A single arginine stands amid aspartates and glutamates on the strands that form this site. The target is an intracellular proteinase inhibitor BsuPI domain-containing protein from Halobacteriales, possibly one domain of it, and the binder is a nanobody of 113 residues, numbered sequentially along its chain. Every structure and outcome here was predicted in silico, with binding judged from a model's score for the interface.

Target sequence: MVLVGSLDVAVSGDEVEFTFEVRNDGDDPVEVTFPNACTVDVAVFEDDAEVWRWSEGRMFAQMIQQETFNLGDGMTETRVWESAPAGDYEAVATLEARGQDLEAGATFSV

Starting nanobody: QVQLQESGGGLVQPGGSLRLSCAASGTPFSAGRVGWYRQAPGKERELVASIPSNGYANYAESVEGRFTISRDNVKNTLYLQMNSLKPEDTAMYYCRDRRRNSWGQGTQVTVSS

In silico complex, binder last:
């Protein structure tokens, strides 16, 4: 059972839009559990330093949700970094489901 | 290059506790997610718990409420407190720094029934 993630980055001026897609490319349904409403988080790194994280300073509903991804099913979430400084970066998006070790990365410049 | 060394494994009875440590040397842990993975014989390696330098911990459903991950960025050490251990927790436990794609050599945890 394999969930696969991909990350698209769209830069428009100093605004960066991250779109994370998760897809079940396996043969069987995958059930995931989200412990709160932060279903996807995005962190941005400059070299080895984390310079931005979407979830930082945000509050999330403490609502446990279960999702089942049948073959070929998935989810898509978008997160935005506003007023990004000029620079060269790497983004990492993470599925925040219990026990899922799923992330995708992309490099970009502002 | 980060070098990761796990310790704290051993033999324990069901219901017991262990605390695993992972020391990073050479360079510090990255600011990204660092975590504990485990592999039982004949099974694929699975995530147990992970934590970024700033953000929420992620736990496997099977360990939620029993295990606690923490990191000490000053000592450059990752911890896993394992309580209420079950025979199903028997595995080799590995430390990983995801951004550096670095693994430790593992520490054995055995919970005898």
């Amino acid at each position: 059972m394999v969930l696969v993630g991909s990350l698209d980055v769209a830069v428009s001026g100093d605004e960066v839009e991250f779109t994370f897609e998760v897809r079940n490319d396996g043969d069987d349904p995958v059930e995931v559990t989200f412990p709160n409403a932060c279903t996807v988080d995005v962190a941005v790194f400059e070299d080895d330093a984390e310079v931005w994280r979407w979830s930082e300073g945000r509050m999330f509903a403490q609502m446990i949700q279960q999702e089942t991804f049948n073959l070929g099913d998935g989810m898509t979430e978008t997160r935005v970094w506003e007023s990004a400084p000029a620079g060269d970066y790497e983004a990492v998006a993470t599925l925040e489901a219990r026990g899922q070790d799923l992330e995708a990365g992309a490099t970009f410049s502002v | 290059q980060v070098q990761l060394q796990e310790s704290g494994g051993g033999l324990v009875q069901p219901g017991g506790s262990l605390r695993l440590s992972c020391a990073a040397s050479g360079t510090p842990f990255s600011a990204g997610r660092v975590g504990w993975y485990r592999q039982a014989p004949g099974k694929e390696r699975e995530l147990v718990a992970s934590i970024p330098s700033n953000g929420y911990a992620n736990y496997a459903e099977s360990v939620e409420g029993r295990f606690t991950i923490s990191r000490d960025n000053v000592k450059n050490t990752l911890y896993l407190q394992m309580n209420s251990l079950k025979p199903e927790d028997t595995a080799m436990y590995y430390c990983r720094d995801r951004r550096r794609n670095s693994w430790g050599q593992g520490t054995q945890v055995t919970v005898s029934s």

In the starting model, the binder's CDR2 lay against that arginine, target Arg53, while CDR1 and CDR3 offered positive charges to the surrounding acids. Binder framework residues Tyr37 and Leu47 rested on the target loop carrying Gly99 and Asp101. Substitutions below are always in the binder.

The first mutant was Y59D+R96S+R99Q. CDR2 Tyr59 had shared a backbone hydrogen bond with target Gly99. In CDR3, Arg96 had paired with target Asp101, and Arg99 had lain on target Phe45 while bonding to Glu90 and the Asp47 backbone. Predicted binding was much weaker, and no reliable pose emerged. Removing two positive charges and adding a negative one probably suited this acidic surface poorly.

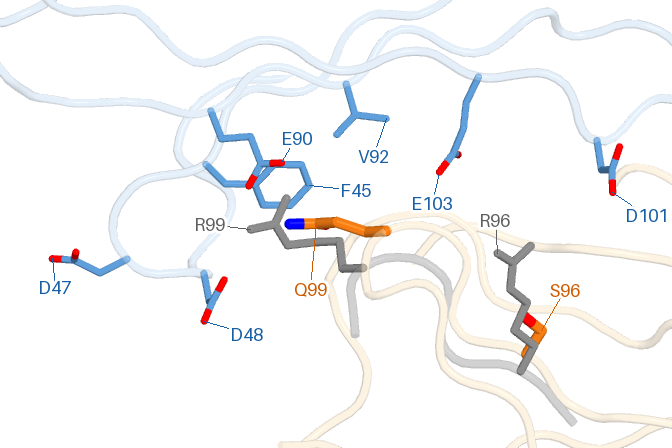
R99Q and R96S near target Phe45, Glu90 and Asp101, with old side chains in gray, new ones in orange and target residues in blue. Dashes in these pictures mark polar contacts in a single prediction; some don't hold up in repeat predictions, and the text doesn't count them.

P52D+N54D+G55Y altered CDR2, where Pro52 had leaned on target Arg53, Asn54 had hydrogen-bonded to target Arg53 and Glu56, and Gly55 had no lasting partner. Computed binding went down sharply, and the model could not place the nanobody with confidence. Asp54 may have been repelled by target Glu56, or the loop may not have accommodated tyrosine.

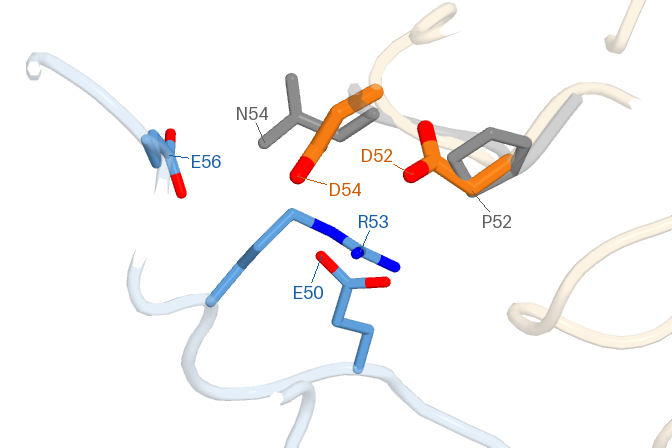
N54D and P52D, overlaid on the earlier pose, beside target Glu50, Arg53 and Glu56.

In G32H+R33N+P52W, CDR1 Gly32 had grazed target Phe45, its neighbor Arg33 had formed a salt bridge with target Glu96, and Pro52 had contacted target Arg53. The mutant was far inferior by the score. Its pose was uncertain, but added bulk at two compact positions and a lost charge pair were both plausible causes.

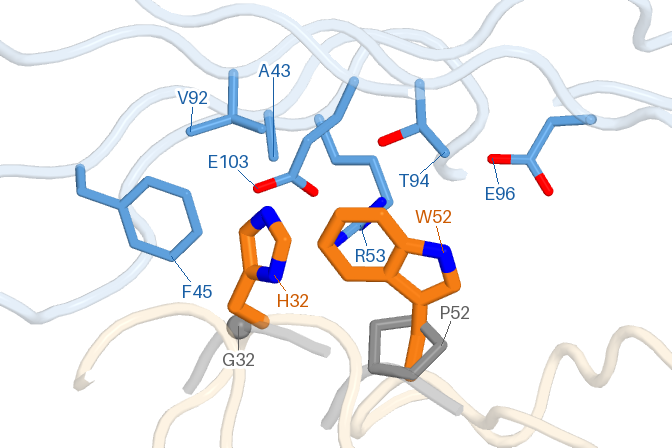
P52W and G32H with target Phe45, Arg53 and Glu96.

A31N+Y56Q+N58Y replaced CDR1 Ala31, which had only brushed target Phe45, Asp48 and Glu50, and two CDR2 residues: Tyr56, packed against target Phe60, and Asn58, hydrogen-bonded to the backbone of target Ala97 and Gly99. Predicted affinity decreased greatly, with no dependable pose. Glutamine offers no ring to pack, and tyrosine may have been too long to reproduce asparagine's bonds.

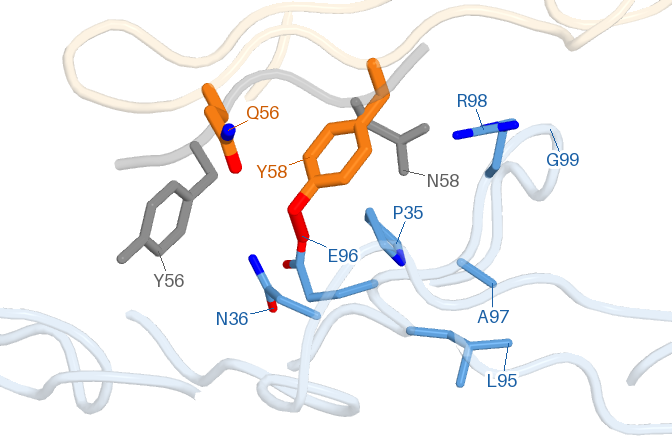
N58Y and Y56Q near target Asn36, Ala97 and Gly99.

R33K+S53R changed the CDR1 partner of target Glu96 and a CDR2 serine that had barely reached target Glu50. The pair was predicted to be advantageous and became the best design so far. Lys33 kept the salt bridge and also packed on target Thr94, while the binder's new Arg53 found no steady partner. The extra packing or the added positive charge may have helped.

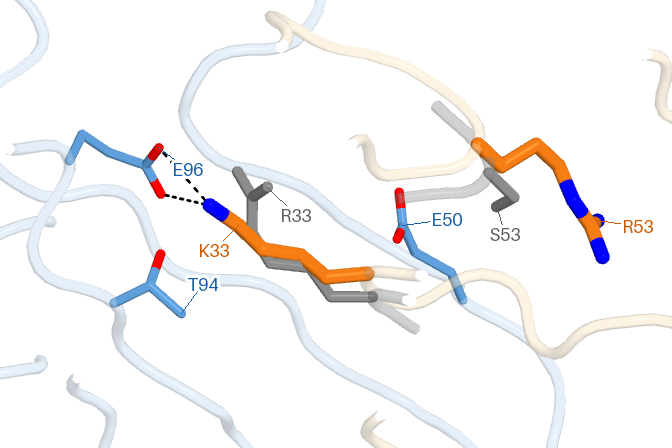
R33K and S53R with target Glu50, Thr94 and Glu96.

On that background, R96N+R99V took out the CDR3 arginines that had engaged target Asp101 and, respectively, Phe45 and Glu90. Computed binding fell a long way. The nanobody adopted a different pose, with Asn96 unengaged and Val99 against target Val92, Ala104 and Gly105. The lost salt bridges had probably helped fix its orientation.

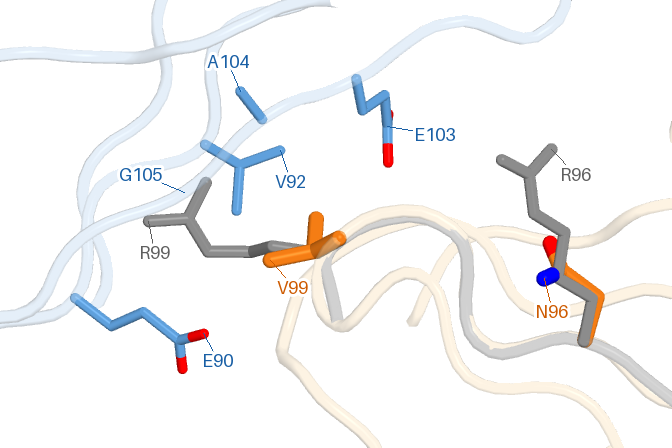
R99V and R96N, with the old binder overlaid on the new pose, near target Glu90, Val92 and Ala104.

N58S+R99M+R100Y affected Asn58's bonds to the target backbone, Arg99's hold on target Phe45 and Glu90, and the salt bridge from CDR3 Arg100 to target Asp48. It was predicted to be severely damaging, and no trustworthy pose was found. Methionine and tyrosine can pack, but neither supplies the charge those acids likely favored.

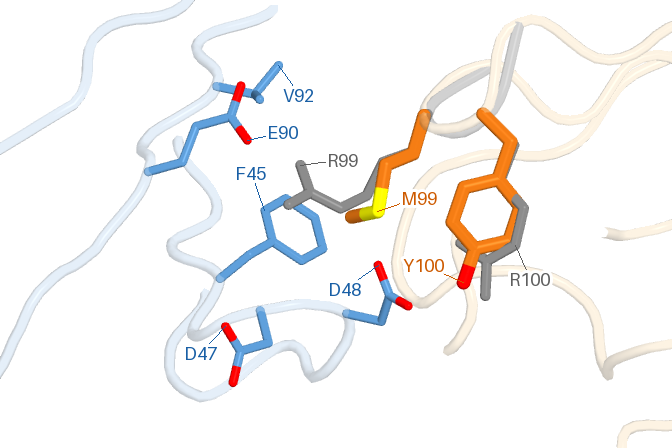
R99M and R100Y, overlaid on the earlier pose, beside target Phe45, Asp48 and Glu90.

Next came Y59L+R96H+R98S. Tyr59 had bonded to target Gly99 and Arg96 to target Asp101, while CDR3 Arg98 had bridged target Asp101 and Glu103. Predicted binding was weaker. Leu59 only skimmed the target loop, His96 had no stable contact, and Ser98 hydrogen-bonded to target Glu103. Asn58 gained a bond to the backbone of target Gln100, but neutral bonds apparently did not make up for the charge pairs.

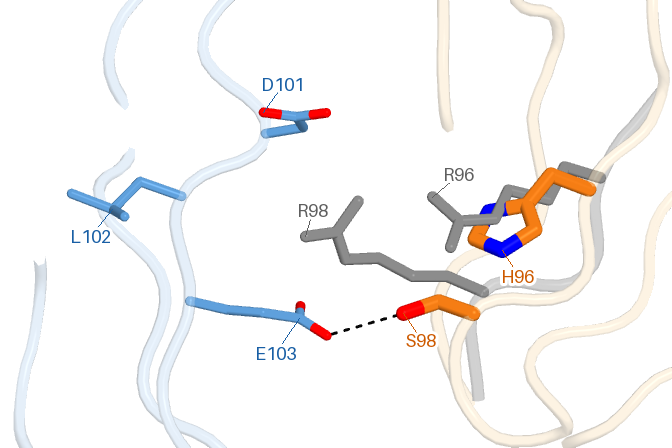
R98S and R96H with target Asp101 and Glu103.

K33R+G55P replaced the lysine on target Thr94 and Glu96 and the unengaged CDR2 glycine. The mutant was inferior by the score. Arg33 still paired with Glu96 but left Thr94 and came close to the like charge of target Arg53. Pro55 made no regular contact, and Asn54 lost its backbone hydrogen bond to target Arg53. Repulsion or a shifted loop could have been responsible.

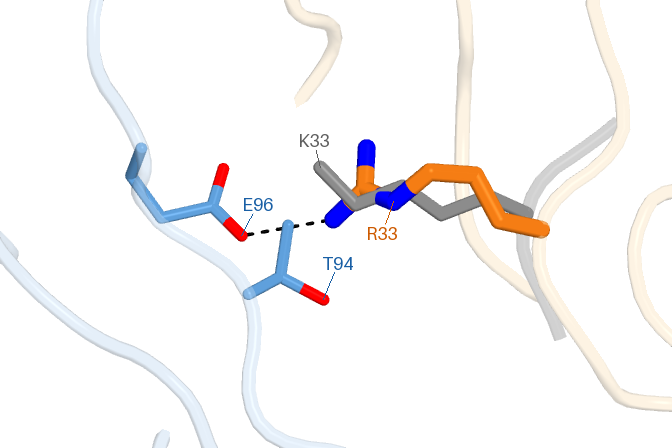
K33R beside target Thr94 and Glu96.

K33R+P52D changed the same lysine along with the proline resting on target Arg53. Predicted affinity decreased steeply. Arg33 held target Glu96, but Asp52 hardly touched target Arg53, and Asn54 again lost its bond there. Binder Arg53 and Arg99 gained salt bridges to target Glu50 and Asp48, respectively. Burying an aspartate without a partner may have been costly, though the contacts did not explain so large a drop.

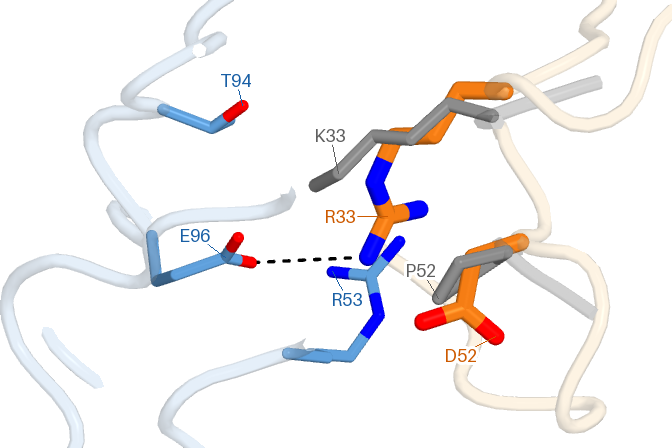
K33R and P52D with target Arg53, Thr94 and Glu96.

G32R+R100K involved the glycine at the edge of target Phe45 and the arginine paired with target Asp48. Computed binding went far down, leaving the pose unresolved. Since lysine preserved the charge, crowding at position 32 seemed the likelier cause, although the two were not separated.

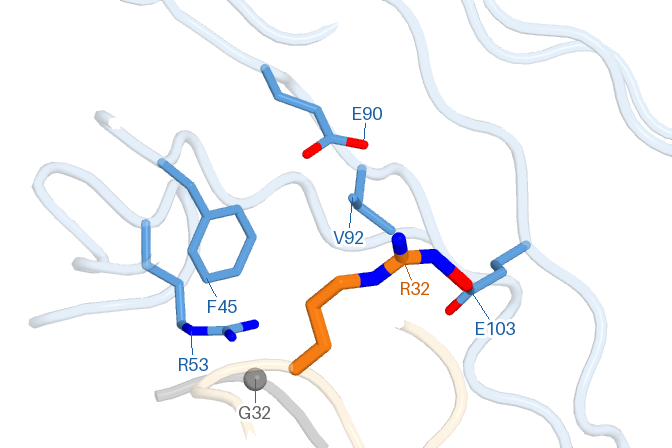
G32R near target Phe45, Arg53 and Glu90.

G32N+P52S+R99D replaced that glycine, the proline on target Arg53 and the arginine spanning target Phe45 and Glu90. Predicted binding was much weaker, with no credible placement. Aspartate at 99 would have faced target Glu90 and Asp47, so repulsion probably contributed.

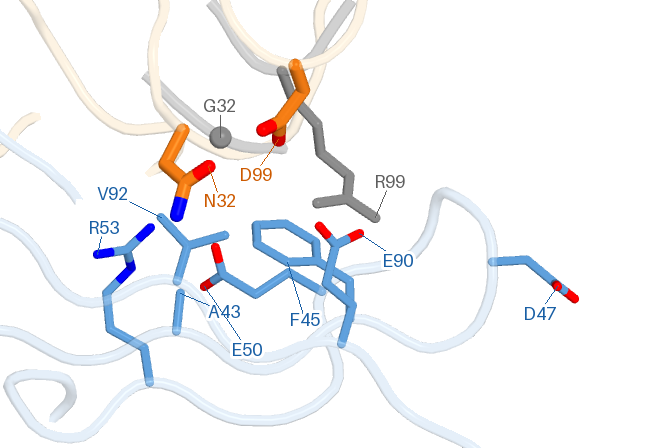
R99D and G32N, overlaid on the earlier pose, near target Phe45, Asp47 and Glu90.

P52D+R53S+G55P returned to CDR2, where Pro52 had packed on target Arg53 and neither binder Arg53 nor Gly55 had a steady contact. Predicted affinity increased greatly, making this the best design so far. Asp52 now formed a salt bridge with target Arg53, Ser53 hydrogen-bonded to target Glu50 and Arg53, and Pro55 grazed target Ser55. Asn54 traded its bond to target Arg53 for one to Asp41, and Tyr56 gained packing on target Asn36. P52D and G55P had each appeared in inferior mutants, so context evidently mattered. A small neighbor at 53 and a stiffer loop may have let the aspartate reach its partner.

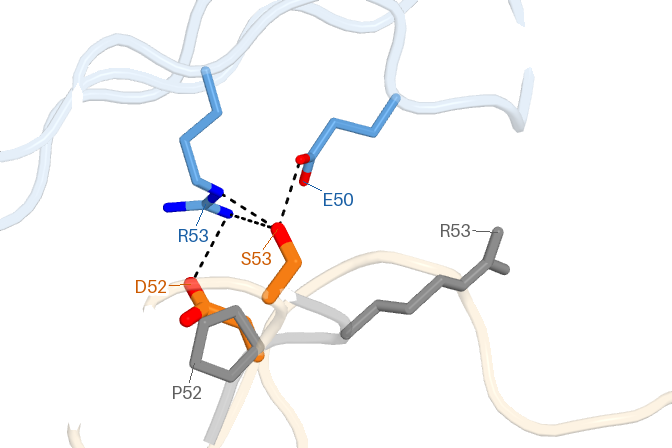
P52D and R53S with target Glu50 and Arg53.

From there, K33R+Y56F+R98K made three conservative substitutions. Lys33 had contacted target Thr94 and Glu96, Tyr56 had packed on target Asn36 and Gln62 with a hydrogen bond to the latter, and binder Arg98 had bridged target Asp101 and Glu103. The mutant was superior by the score and was carried forward. Arg33 and Lys98 retained the salt bridges, and Phe56 gave up the hydrogen bond but packed on target Asn36, Phe60 and Gln62. Ser53 settled against target Arg53, although Asp52 neared the like charge of target Glu96. Better aromatic packing was a plausible, unisolated source of the gain.

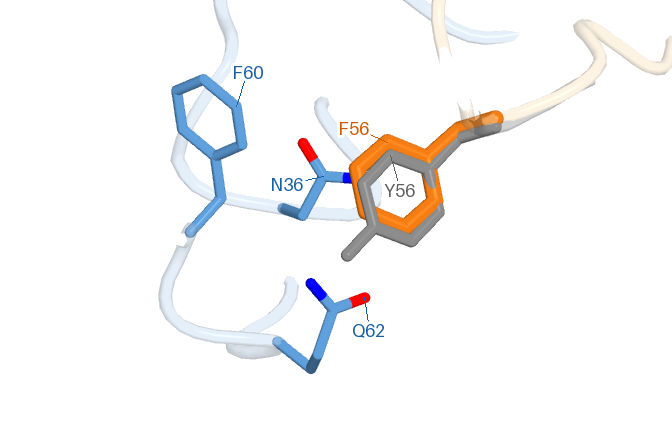
Y56F among target Asn36, Phe60 and Gln62.

G32I+D52I+P55L put branched hydrophobic residues in place of the glycine by target Phe45, the aspartate paired with target Arg53 and the proline by target Ser55. The combination was predicted to be highly damaging and gave no convincing pose. Lost charge pairing and greasy bulk against a polar patch were likely reasons.

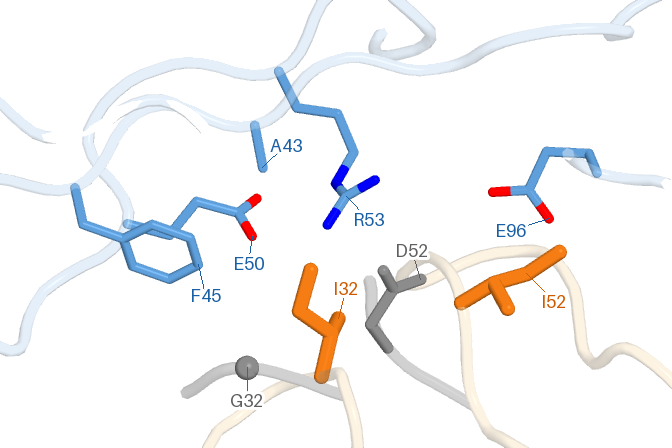
D52I and G32I, overlaid on the earlier pose, near target Phe45, Glu50 and Arg53.

R33K+K98Y altered the partner of target Glu96 and the lysine bridging target Asp101 and Glu103. Computed binding went down. This time Lys33 made only glancing contacts, and Tyr98 packed on and hydrogen-bonded to Asp101 without engaging Glu103. Phe56 left target Phe60, while framework Glu64 gained a salt bridge to target Arg98. The missing charge pairs at 33 and 98 probably outweighed that gain.

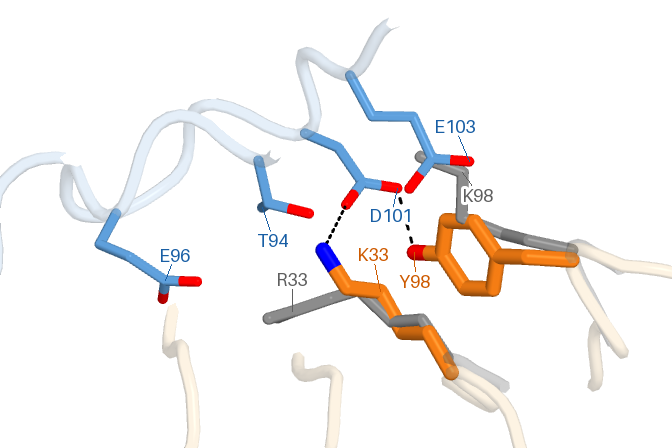
K98Y and R33K with target Glu96, Asp101 and Glu103.

D52G+N54Q+F56L changed the CDR2 residues bound to target Arg53, to Asp41 and to the Asn36, Phe60 and Gln62 patch, respectively. Predicted binding was far weaker. Gly52 lost contact, Gln54 and Leu56 barely met the target, and Ser53 no longer packed on target Arg53. Binder Glu64 and Arg99 gained salt bridges to target Arg98 and Asp48, which apparently could not offset the loosening of CDR2.

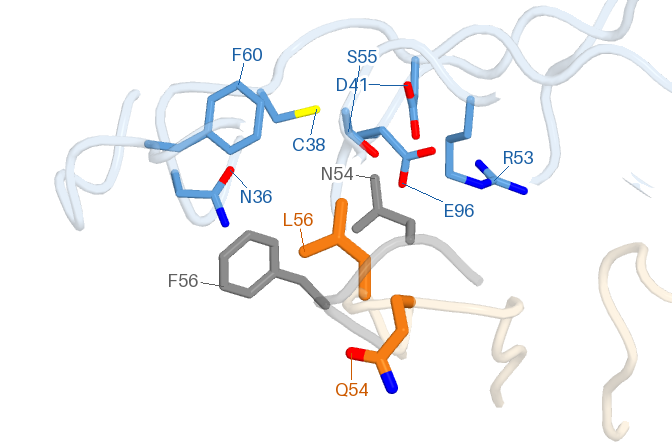
N54Q and F56L near target Asp41, Arg53 and Phe60.

The best design overall was the one reached with K33R+Y56F+R98K. It differed from the start by P52D+G55P+Y56F+R98K, was far superior to it by the score, and had a confidently modelled interface.

Final nanobody: QVQLQESGGGLVQPGGSLRLSCAASGTPFSAGRVGWYRQAPGKERELVASIDSNPFANYAESVEGRFTISRDNVKNTLYLQMNSLKPEDTAMYYCRDKRRNSWGQGTQVTVSS

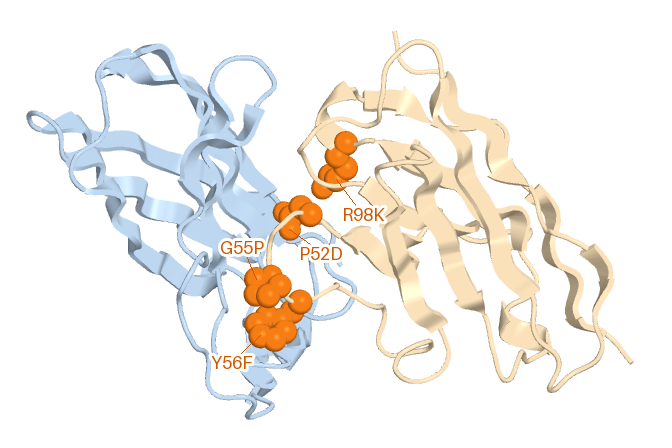
The whole final complex, with the target in pale blue, the binder in pale orange and side chains that differ from the start as orange spheres.

Because substitutions always came in groups, the preferences at individual positions remained inferences. The predictions favored positive binder side chains facing the target's acids: arginine at 96 for Asp101, lysine or arginine at 98 for Asp101 and Glu103, arginine at 99 for Phe45 and Glu90, and arginine at 100 for Asp48. At 33, either arginine or lysine could serve target Glu96, depending on context. Around target Arg53, they favored binder Asp52 together with a small, polar Ser53 and Pro55, with Asn54 reaching target Asp41 and an aromatic ring at 56 against target Asn36, Phe60 and Gln62. The target loop from Ala97 to Asp101 was held by binder Asn58 and Tyr59 through backbone bonds, supported by framework Tyr37, Leu47, Glu61 and Glu64. The predictions argued against enlarging binder Gly32, neutralizing or reversing CDR3's charges, dropping the ring at 56, and introducing Asp52 without neighbors that let it pair with the target's arginine.